# Antibody Fv mutations against a Sphingomonadales helix-turn-helix protein

The target was a helix-turn-helix domain-containing protein from Sphingomonadales.

Target sequence: MPSPNRTEHLRGQDRRPTVEPITMRVPDACRYLGIGRSTLYVLIAKGEVEIIKLGSSTLVLTASLRRLVDGRREPRGGLVEGDD

Starting Fv, numbered sequentially along each chain: VH: QVQLQESGPGLVKPSETLSLTCSVSGGYVRYNKWTWIRQPPGKGLEWVGYIKNGENIEYNPSLKSRITISVAPSKNHFSLELTSMTAADTAVYYCARLSVAFEGDGAYWGQGTLVTVSS VL: DIVMTQSPVSLPVTPGEPASISCNSSQSLYFEFGINYLDWYLQKPGQSPKLMIYLVSNRAFGVPDRFSGSGSGTDFTLKISRVEAEDVGVYYCMQSLQTPYTFGPGTRVDIK

Here is the predicted structure of the unmutated complex.
């Protein structure tokens, strides 16, 4: 059995890491990026943010939100070291 | 302020392979959507294809059997190979980032490079 | 493939006068969230194309407010309220709803 979390008051200084959800709803995606819905829809339209549909629900792929941010970070020193 | 610059040969013989490279500054080629567009002299614009996030590739069906688009993240380049060149492939070739995400974030195009197919 | 058409082919204008360019698509460019996937580009003589308007009506960075776009479905319009000499060039609409992305044939705007 996994050890349950017994702490009922998660106030204060202890911030446990959480498993980041694979998807999130549109309002959460807006909050995650700090942008409005219309801007998020433009990002979806241009393929920079990815979604799936589950029935009538629109779910935003968390990885696409992270890629968006990572791709806009300014390179340090001009050269980018990475895998080819 | 993303900047893009095409490089490659200006003259290609018929039946040979065109290889073009786009160098990118102010952004990372392994993120976002990186596009090739061409324009025959005096004519309109034709979308060639893109590579998105370093792995998701789409090609114009009219060229699909002859195109390869790829990225080289260590040099921050992306590339176009077009095989079996003919006179119909003579054009100015542009690399671009066409995606517009935010107020103030625009589309960016290279200056273009003329590729002539001639014997 | 989505076929894009434009009118007029050529548009001579007097500086200070308005100009209007039409773009039509062979199928609706509307998709979810109220978005129509239509962009406008200007190619000035000897230059690369430059994005002017994205998603029908949004001005790109640095584009003057004399430029505006409208439309939905298959019918779109670019307007210039007071044409200036620097506005000369070929205007292209482009659909980005589905691949292959396709451009209109262009409208050449010249000062007469």
């Amino acid at each position: 059995m996994p050890s349950p979390n017994r702490t009922e008051h998660l106030r204060g200084q202890d911030r446990r890491p959480t498993v980041e959800p694979i998807t999130m709803r549109v309002p959460d995606a807006c909050r995650y990026l700090g942008i409005g819905r219309s801007t998020l829809y433009v990002l979806i339209a241009k393929g920079e943010v990815e979604i799936i549909k589950l029935g009538s629900s629109t779910l935003v792929l968390t990885a696409s939100l992270r890629r968006l941010v990572d791709g806009r970070r300014e390179p340090r020193g001009g050269l980018v070291e990475g895998d080819d | 302020q993303v900047q893009l610059q095409e490089s490659g040969p200006g003259l290609v013989k018929p039946s040979e392979t065109l290889s073009l490279t786009c160098s990118v500054s102010g952004g990372y080629v392994r993120y976002n959507k990186w596009t090739w567009i061409r324009q025959p002299p005096g004519k309109g614009l034709e979308w060639v294809g893109y590579i998105k996030n370093g792995e998701n590739i789409e090609y114009n069906p009219s060229l699909k059997s002859r195109i390869t688009i790829s990225v080289a993240p260590s040099k921050n380049h992306f590339s176009l190979e077009l095989t079996s060149m003919t006179a119909a492939d003579t054009a100015v070739y542009y690399c671009a980032r066409l995606s517009v995400a935010f107020e103030g974030d625009g589309a960016y195009w290279g200056q273009g490079t003329l590729v002539t197919v001639s014997s | 493939d989505i076929v894009m058409t434009q009118s007029p082919v050529s548009l001579p204008v007097t500086p200070g006068e308005p100009a209007s360019i039409s773009c039509n698509s062979s199928q609706s460019l509307y998709f979810e969230f109220g978005i129509n996937y239509l962009d406008w580009y200007l190619q000035k003589p000897g230059q690369s194309p430059k994005l002017m308007i994205y998603l029908v009506s949004n001005r790109a960075f640095g584009v003057p407010d004399r430029f505006s776009g409208s439309g939905s479905g298959t019918d779109f319009t670019l307007k210039i309220s007071r044409v200036e000499a620097e506005d000369v060039g070929v205007y292209y609409c482009m659909q980005s709803l589905q691949t292959p992305y396709t451009f209109g044939p262009g409208t050449r705007v010249d000062i007469k």

All structures and effects described here were predicted by computation and judged at the binding interface; none was measured.

## The heavy-chain loops and light CDR-L2

Round 1 combined heavy Y28F with light L55I. Heavy Tyr28, in CDR-H1, had rested against target Pro75, and light Leu55, in CDR-L2, against target Val42, Ala45 and Lys46. The pair was predicted to be harmless but no improvement, and the starting design was kept. Phe28 retained Pro75 and reached Val80, while Ile55 touched only Val42 and Lys46. Both mutations roughly preserved size and shape, which may explain the unchanged result.

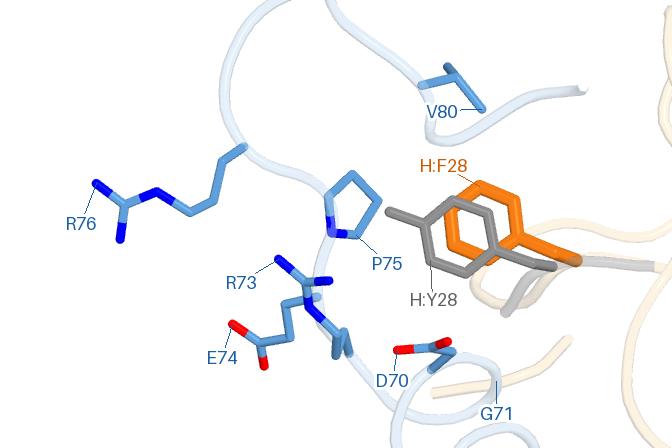
Heavy Y28F near target Pro75 and Val80, with the old side chain in gray, the new one in orange and target residues in blue. Here and below, any dashes link polar atoms that lie close in one sampled model; the text follows the consensus of the predictions, so the two can differ.

Round 2 introduced heavy N53Y in CDR-H2, where the asparagine had lain against target Arg67. This mutation was predicted to weaken binding and was dropped. The variant could not be placed reliably on the target, so its contacts were unknown. A large, rigid ring may not have fitted where the small amide sat.

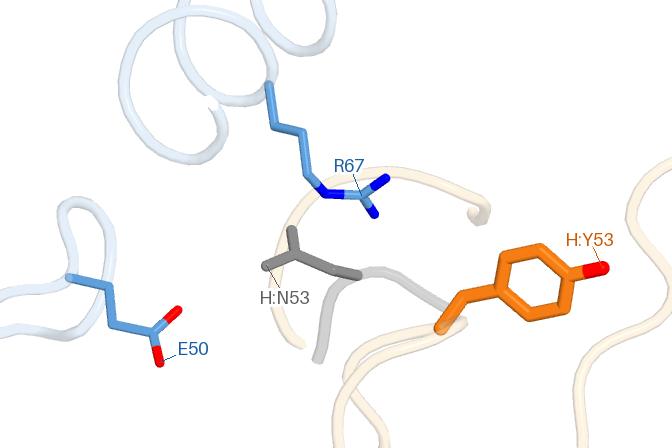
Heavy N53Y with target Glu50 and Arg67.

In round 3, heavy F102Y altered a CDR-H3 residue that had contacted target Ile35, Thr39 and Leu43. The variant was expected to be a weaker binder and was not retained. Its position on the target was uncertain. Tyrosine adds only a hydroxyl, so a plausible cost was burying a polar group in a largely nonpolar patch.

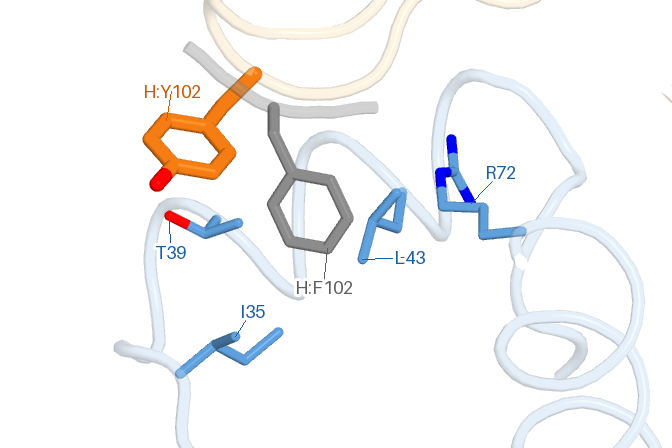
Heavy F102Y with target Ile35, Thr39, Leu43 and Arg72.

## Light position 33 and the residues facing Glu48 and Arg72

Round 4 tested light F33I in CDR-L1. The phenylalanine had covered a surface formed by target Tyr41, Ile44, Ile51 and Thr58. The mutation was predicted to destabilize the complex greatly and was rejected. No dependable bound arrangement emerged. Isoleucine is also hydrophobic, but its shorter, branched side chain probably could not span this surface as a flat ring did.

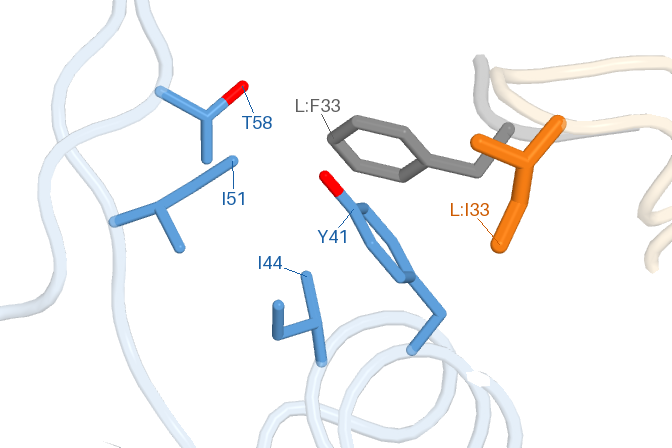
Light F33I with target Tyr41, Ile44, Ile51 and Thr58.

Round 5 paired heavy N32Y with heavy S99R. Asn32, in CDR-H1, had formed a hydrogen bond to target Arg72, and Ser99, in CDR-H3, had sat against target Glu48. By the model, the variant was far less likely to bind, and it was set aside. It lacked a reliable placement, leaving no evidence that Arg99 paired with Glu48. Both mutations enlarged small residues and may have crowded the interface, although their effects could not be separated.

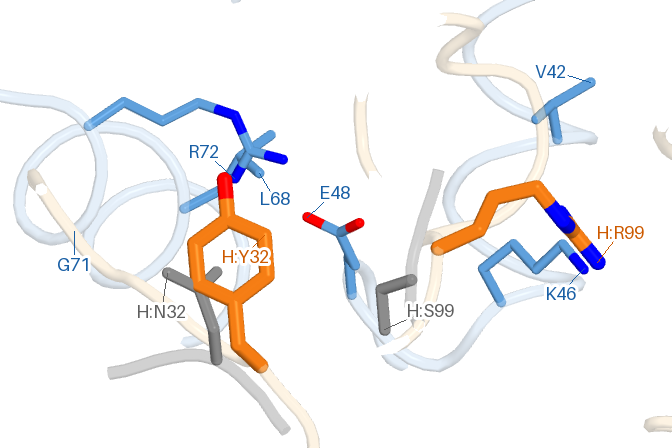
Heavy N32Y/S99R laid onto the earlier design's pose, with target Lys46, Glu48 and Arg72.

Round 6 applied light F33V/L55E, replacing the ring beside target Tyr41 and Ile44 and the leucine beside target Val42, Ala45 and Lys46. The combination was predicted to be very harmful and was discarded. The model did not settle on a bound structure. Given round 4, losing the ring could have been sufficient. Glu55 also brought a charge to a position next to nonpolar Val42, but its share of the loss was unknown.

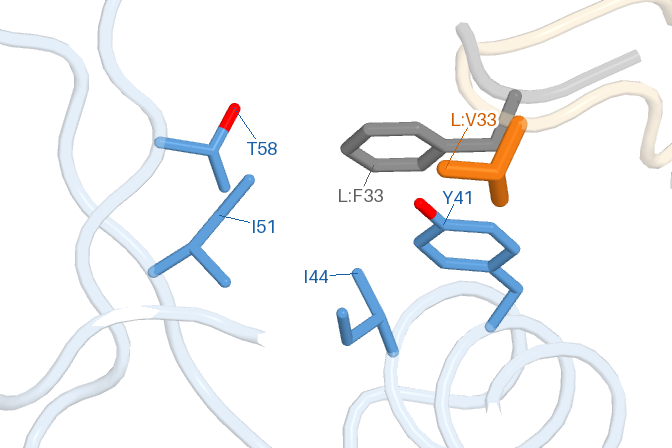
Light F33V laid onto the earlier design's pose, with target Tyr41, Ile44, Ile51 and Thr58.

Round 7 changed two CDR-L1 residues with light F33W/Y37V. Phe33 still covered the target patch around Tyr41 and Ile44, and Tyr37 had leaned on target Ala45. These mutations were predicted to stabilize the complex, and the variant became the best design so far. Trp33 contacted Tyr41, Ile44 and Thr58, though not Ile51. Val37 only grazed Ala45, and light Leu55 lost it, while light Phe31 came into contact with Ile44 and Ala45. A broader ring at 33 and less bulk at 37 may have let the loop settle differently, but neither mutation was tested alone.

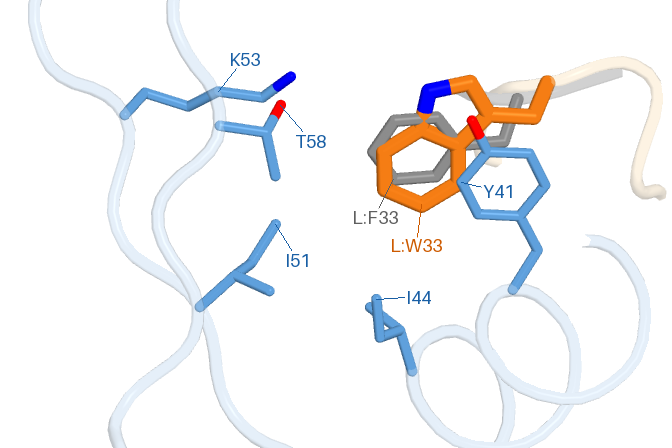
Light F33W with target Tyr41, Ile44, Ile51, Lys53 and Thr58.

## Around target Lys46 and Arg72

Round 8 made the single mutation light L55F, where leucine now touched target Val42 and Lys46. It was predicted to weaken binding sharply, so leucine stayed. Phe55 touched the same residues, and the contacts therefore did not explain the loss. The site may have suited a compact aliphatic side chain better than a rigid ring.

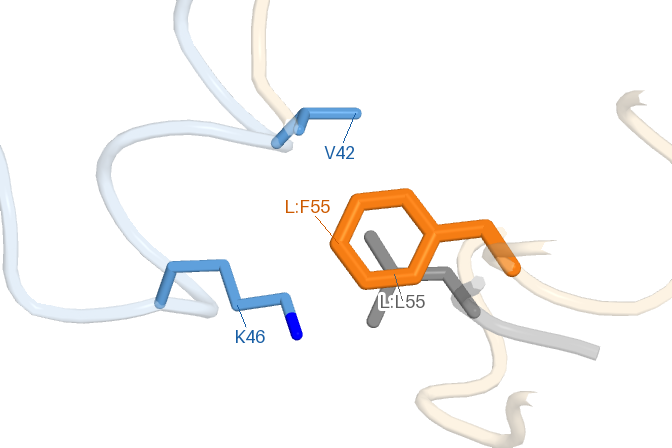
Light L55F with target Val42 and Lys46.

Round 9 returned to heavy Asn32, the hydrogen-bond partner of target Arg72, with N32S. The variant was expected to be a stronger binder and became the best design so far. Ser32 no longer made the hydrogen bond and only brushed Arg72, so no new contact accounted for the gain. A smaller residue may have eased crowding, which would also fit the result with tyrosine in round 5.

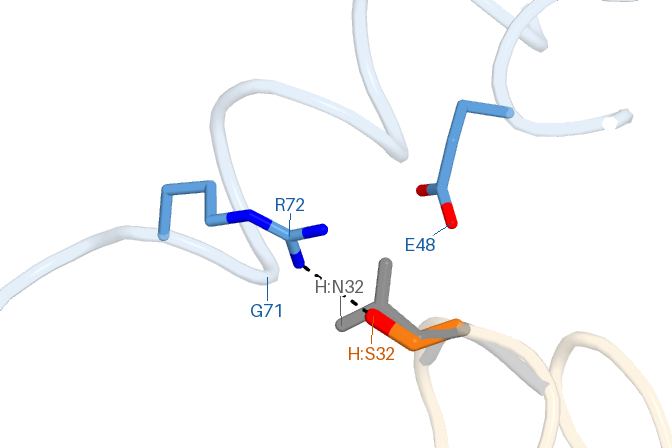
Heavy N32S with target Glu48, Gly71 and Arg72.

In round 10, light F31I/D39A replaced two CDR-L1 residues. Phe31 had rested on target Ile44 and Ala45, and Asp39 had formed a salt bridge with target Lys46. A large destabilization of the complex was predicted, and neither mutation was kept. The variant had no trustworthy bound structure. Losing the aromatic surface, the charge partner of Lys46, or both could have been responsible.

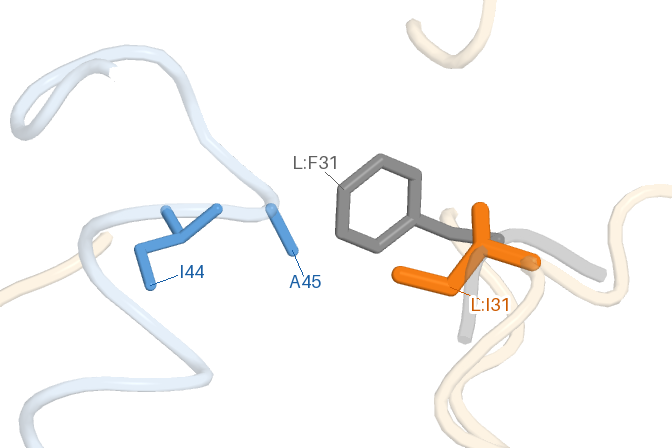
Light F31I laid onto the earlier design's pose, with target Ile44 and Ala45.

Round 11 removed two positive charges with heavy R30I/R97L. Arg30, in CDR-H1, had formed a salt bridge with target Asp83, whereas Arg97, in CDR-H3, had stood near the like charge of target Arg72. Predicted binding was essentially unchanged, and the round 9 design remained the best so far. Neither new residue contacted the target consistently, and heavy Asn76 lost its contact with target Val80. Relief of repulsion may have offset the lost attraction, or both may have mattered little.

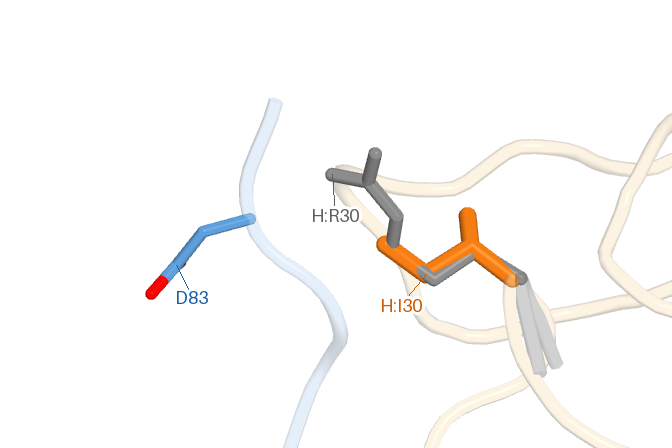
Heavy R30I with target Asp83.

## The target helix from Tyr41 to Lys46 and the loop at Pro75

Round 12 introduced light L55I/Y101W. Leu55 had touched target Val42 and Lys46, while Tyr101, in CDR-L3, had made no persistent target contact. The pair was predicted to be helpful and was carried forward as the best design so far. Ile55 kept the same partners, and Trp101 also made no lasting contact. Elsewhere, the backbone of heavy Val100 gained a hydrogen bond to Lys46, and heavy Ala101 and light Ile35 both reached Val42. Heavy Phe102 lost target Leu68, and light Ile35 lost target Ala45. The benefit was probably indirect, through repositioned loops. L55I had been part of an unchanged result in round 1, but in a different background, so Trp101 could not be given sole credit.

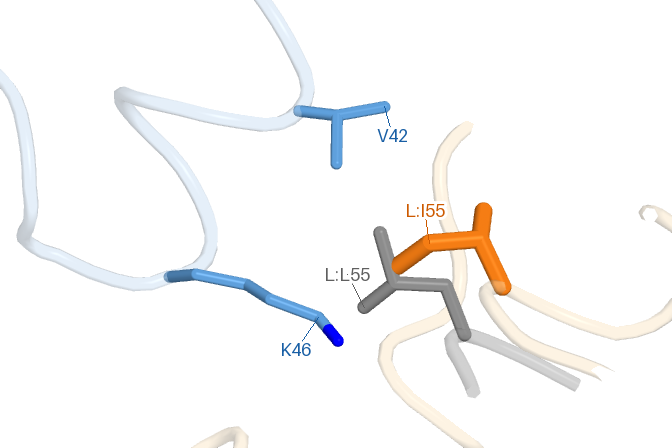
Light L55I with target Val42 and Lys46.

Round 13 tested light I35F/I55Q. Light Ile35, in CDR-L1, had contacted target Tyr41 and Val42, and light Ile55 had contacted target Val42 and Lys46. The resulting Fv was expected to be a much weaker binder and was rejected. Phe35 retained only Tyr41, Gln55 retained only Val42, and the hydrogen bond from heavy Val100 to Lys46 disappeared. Added bulk at 35, polarity at 55, or both may have loosened the fit along this helix.

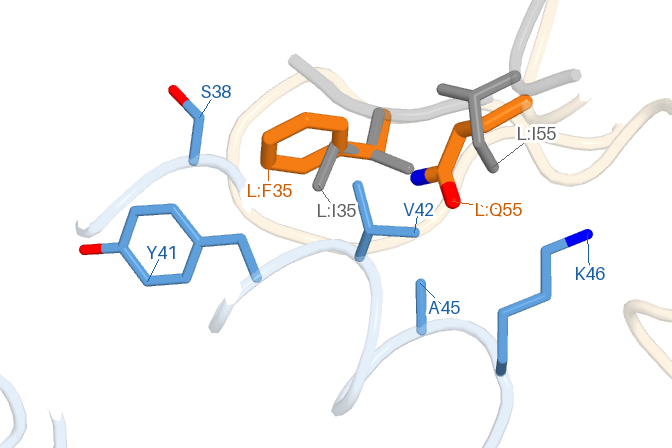
Light I35F/I55Q with target Tyr41, Val42, Ala45 and Lys46.

Round 14 combined heavy Y28L with light V37F. Tyr28 by then lay against target Arg73 and Pro75 and formed a hydrogen bond to the Glu74 backbone, while Val37 touched target Lys46. The mutations were predicted to weaken binding substantially and were not adopted. Leu28 kept only Pro75. Phe37 contacted Ala45 and Lys46, but heavy Val100 again lost its hydrogen bond. Either the reduced contact with the target loop or the return of a ring at 37 could have caused the decline.

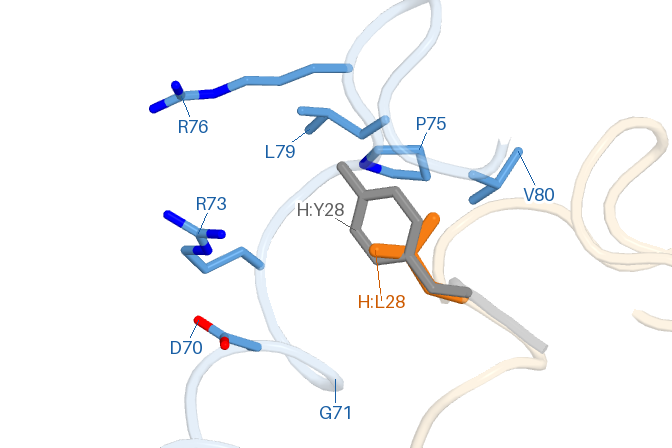
Heavy Y28L with target Arg73, Pro75 and Val80.

Round 15 applied light I35Y/Y54Q. Light Ile35 had rested on target Tyr41 and Val42, and the light framework residue Tyr54 had only skimmed target Lys46. The variant was less likely to bind, by the model, and was not kept. Tyr35 preserved the contacts of isoleucine, Gln54 formed a hydrogen bond to Lys46, and heavy Phe102 gained target Ile35, Leu68 and Arg72. However, heavy Val100 lost its bond to Lys46, and heavy Ala101 lost Val42 and Leu43. A shift of CDR-H3 may have outweighed the new contacts.

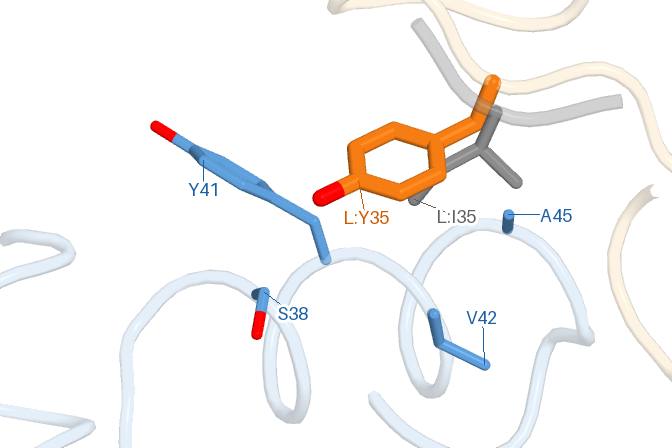
Light I35Y with target Ser38, Tyr41, Val42 and Ala45.

## The complex as a whole

The best design overall came from round 12 and carried heavy N32S and light F33W/Y37V/L55I/Y101W. It was expected to be a much stronger binder than the starting Fv, and its interface was modelled with confidence.

Final sequence: VH: QVQLQESGPGLVKPSETLSLTCSVSGGYVRYSKWTWIRQPPGKGLEWVGYIKNGENIEYNPSLKSRITISVAPSKNHFSLELTSMTAADTAVYYCARLSVAFEGDGAYWGQGTLVTVSS VL: DIVMTQSPVSLPVTPGEPASISCNSSQSLYFEWGINVLDWYLQKPGQSPKLMIYIVSNRAFGVPDRFSGSGSGTDFTLKISRVEAEDVGVYYCMQSLQTPWTFGPGTRVDIK

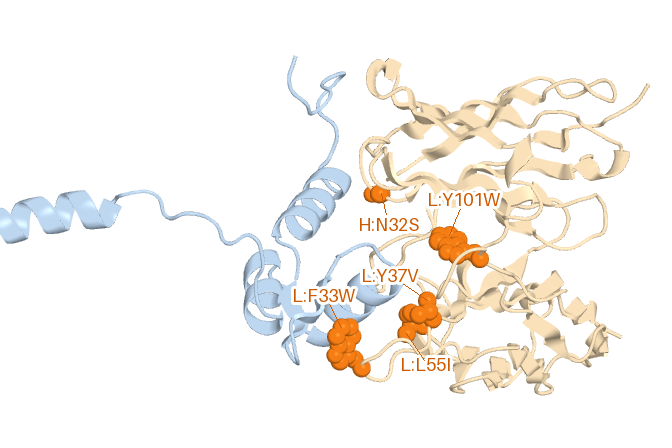
The whole final complex, with the target in pale blue, the binder in pale orange and the side chains that differ from the start as orange spheres.

## What the predictions favored on this target

The predictions favored close nonpolar coverage of the target helix around Tyr41 to Ala45. Light position 33 called for a large aromatic residue over target Tyr41, Ile44 and Thr58, with light Phe31 alongside. Target Val42 was best met by isoleucine at light 35 and leucine or isoleucine at light 55. Phenylalanine at light 55 was disfavored on its own. Rings at light 35, polar residues at light 55 and the exchange of light Val37 for phenylalanine were disfavored only as parts of pairs.

Target Lys46 was engaged by a salt bridge from light Asp39 and a backbone hydrogen bond from heavy Val100. Each variant seen to lose the Val100 bond was predicted to bind more weakly, even when Lys46 gained another partner. Further salt bridges joined light Glu32 to target Lys53, heavy Lys52 to target Glu50 and heavy Asp105 to target Arg72, although these were never tested by mutation.

On the heavy chain, the model favored a small serine at 32, asparagine over tyrosine at 53, and phenylalanine over tyrosine at 102. An aromatic residue at 28, against target Pro75, appeared preferable on paired evidence. Overall, the predictions favored keeping rings on the broad nonpolar patches and avoiding extra bulk beside target Val42, Arg67 and Arg72.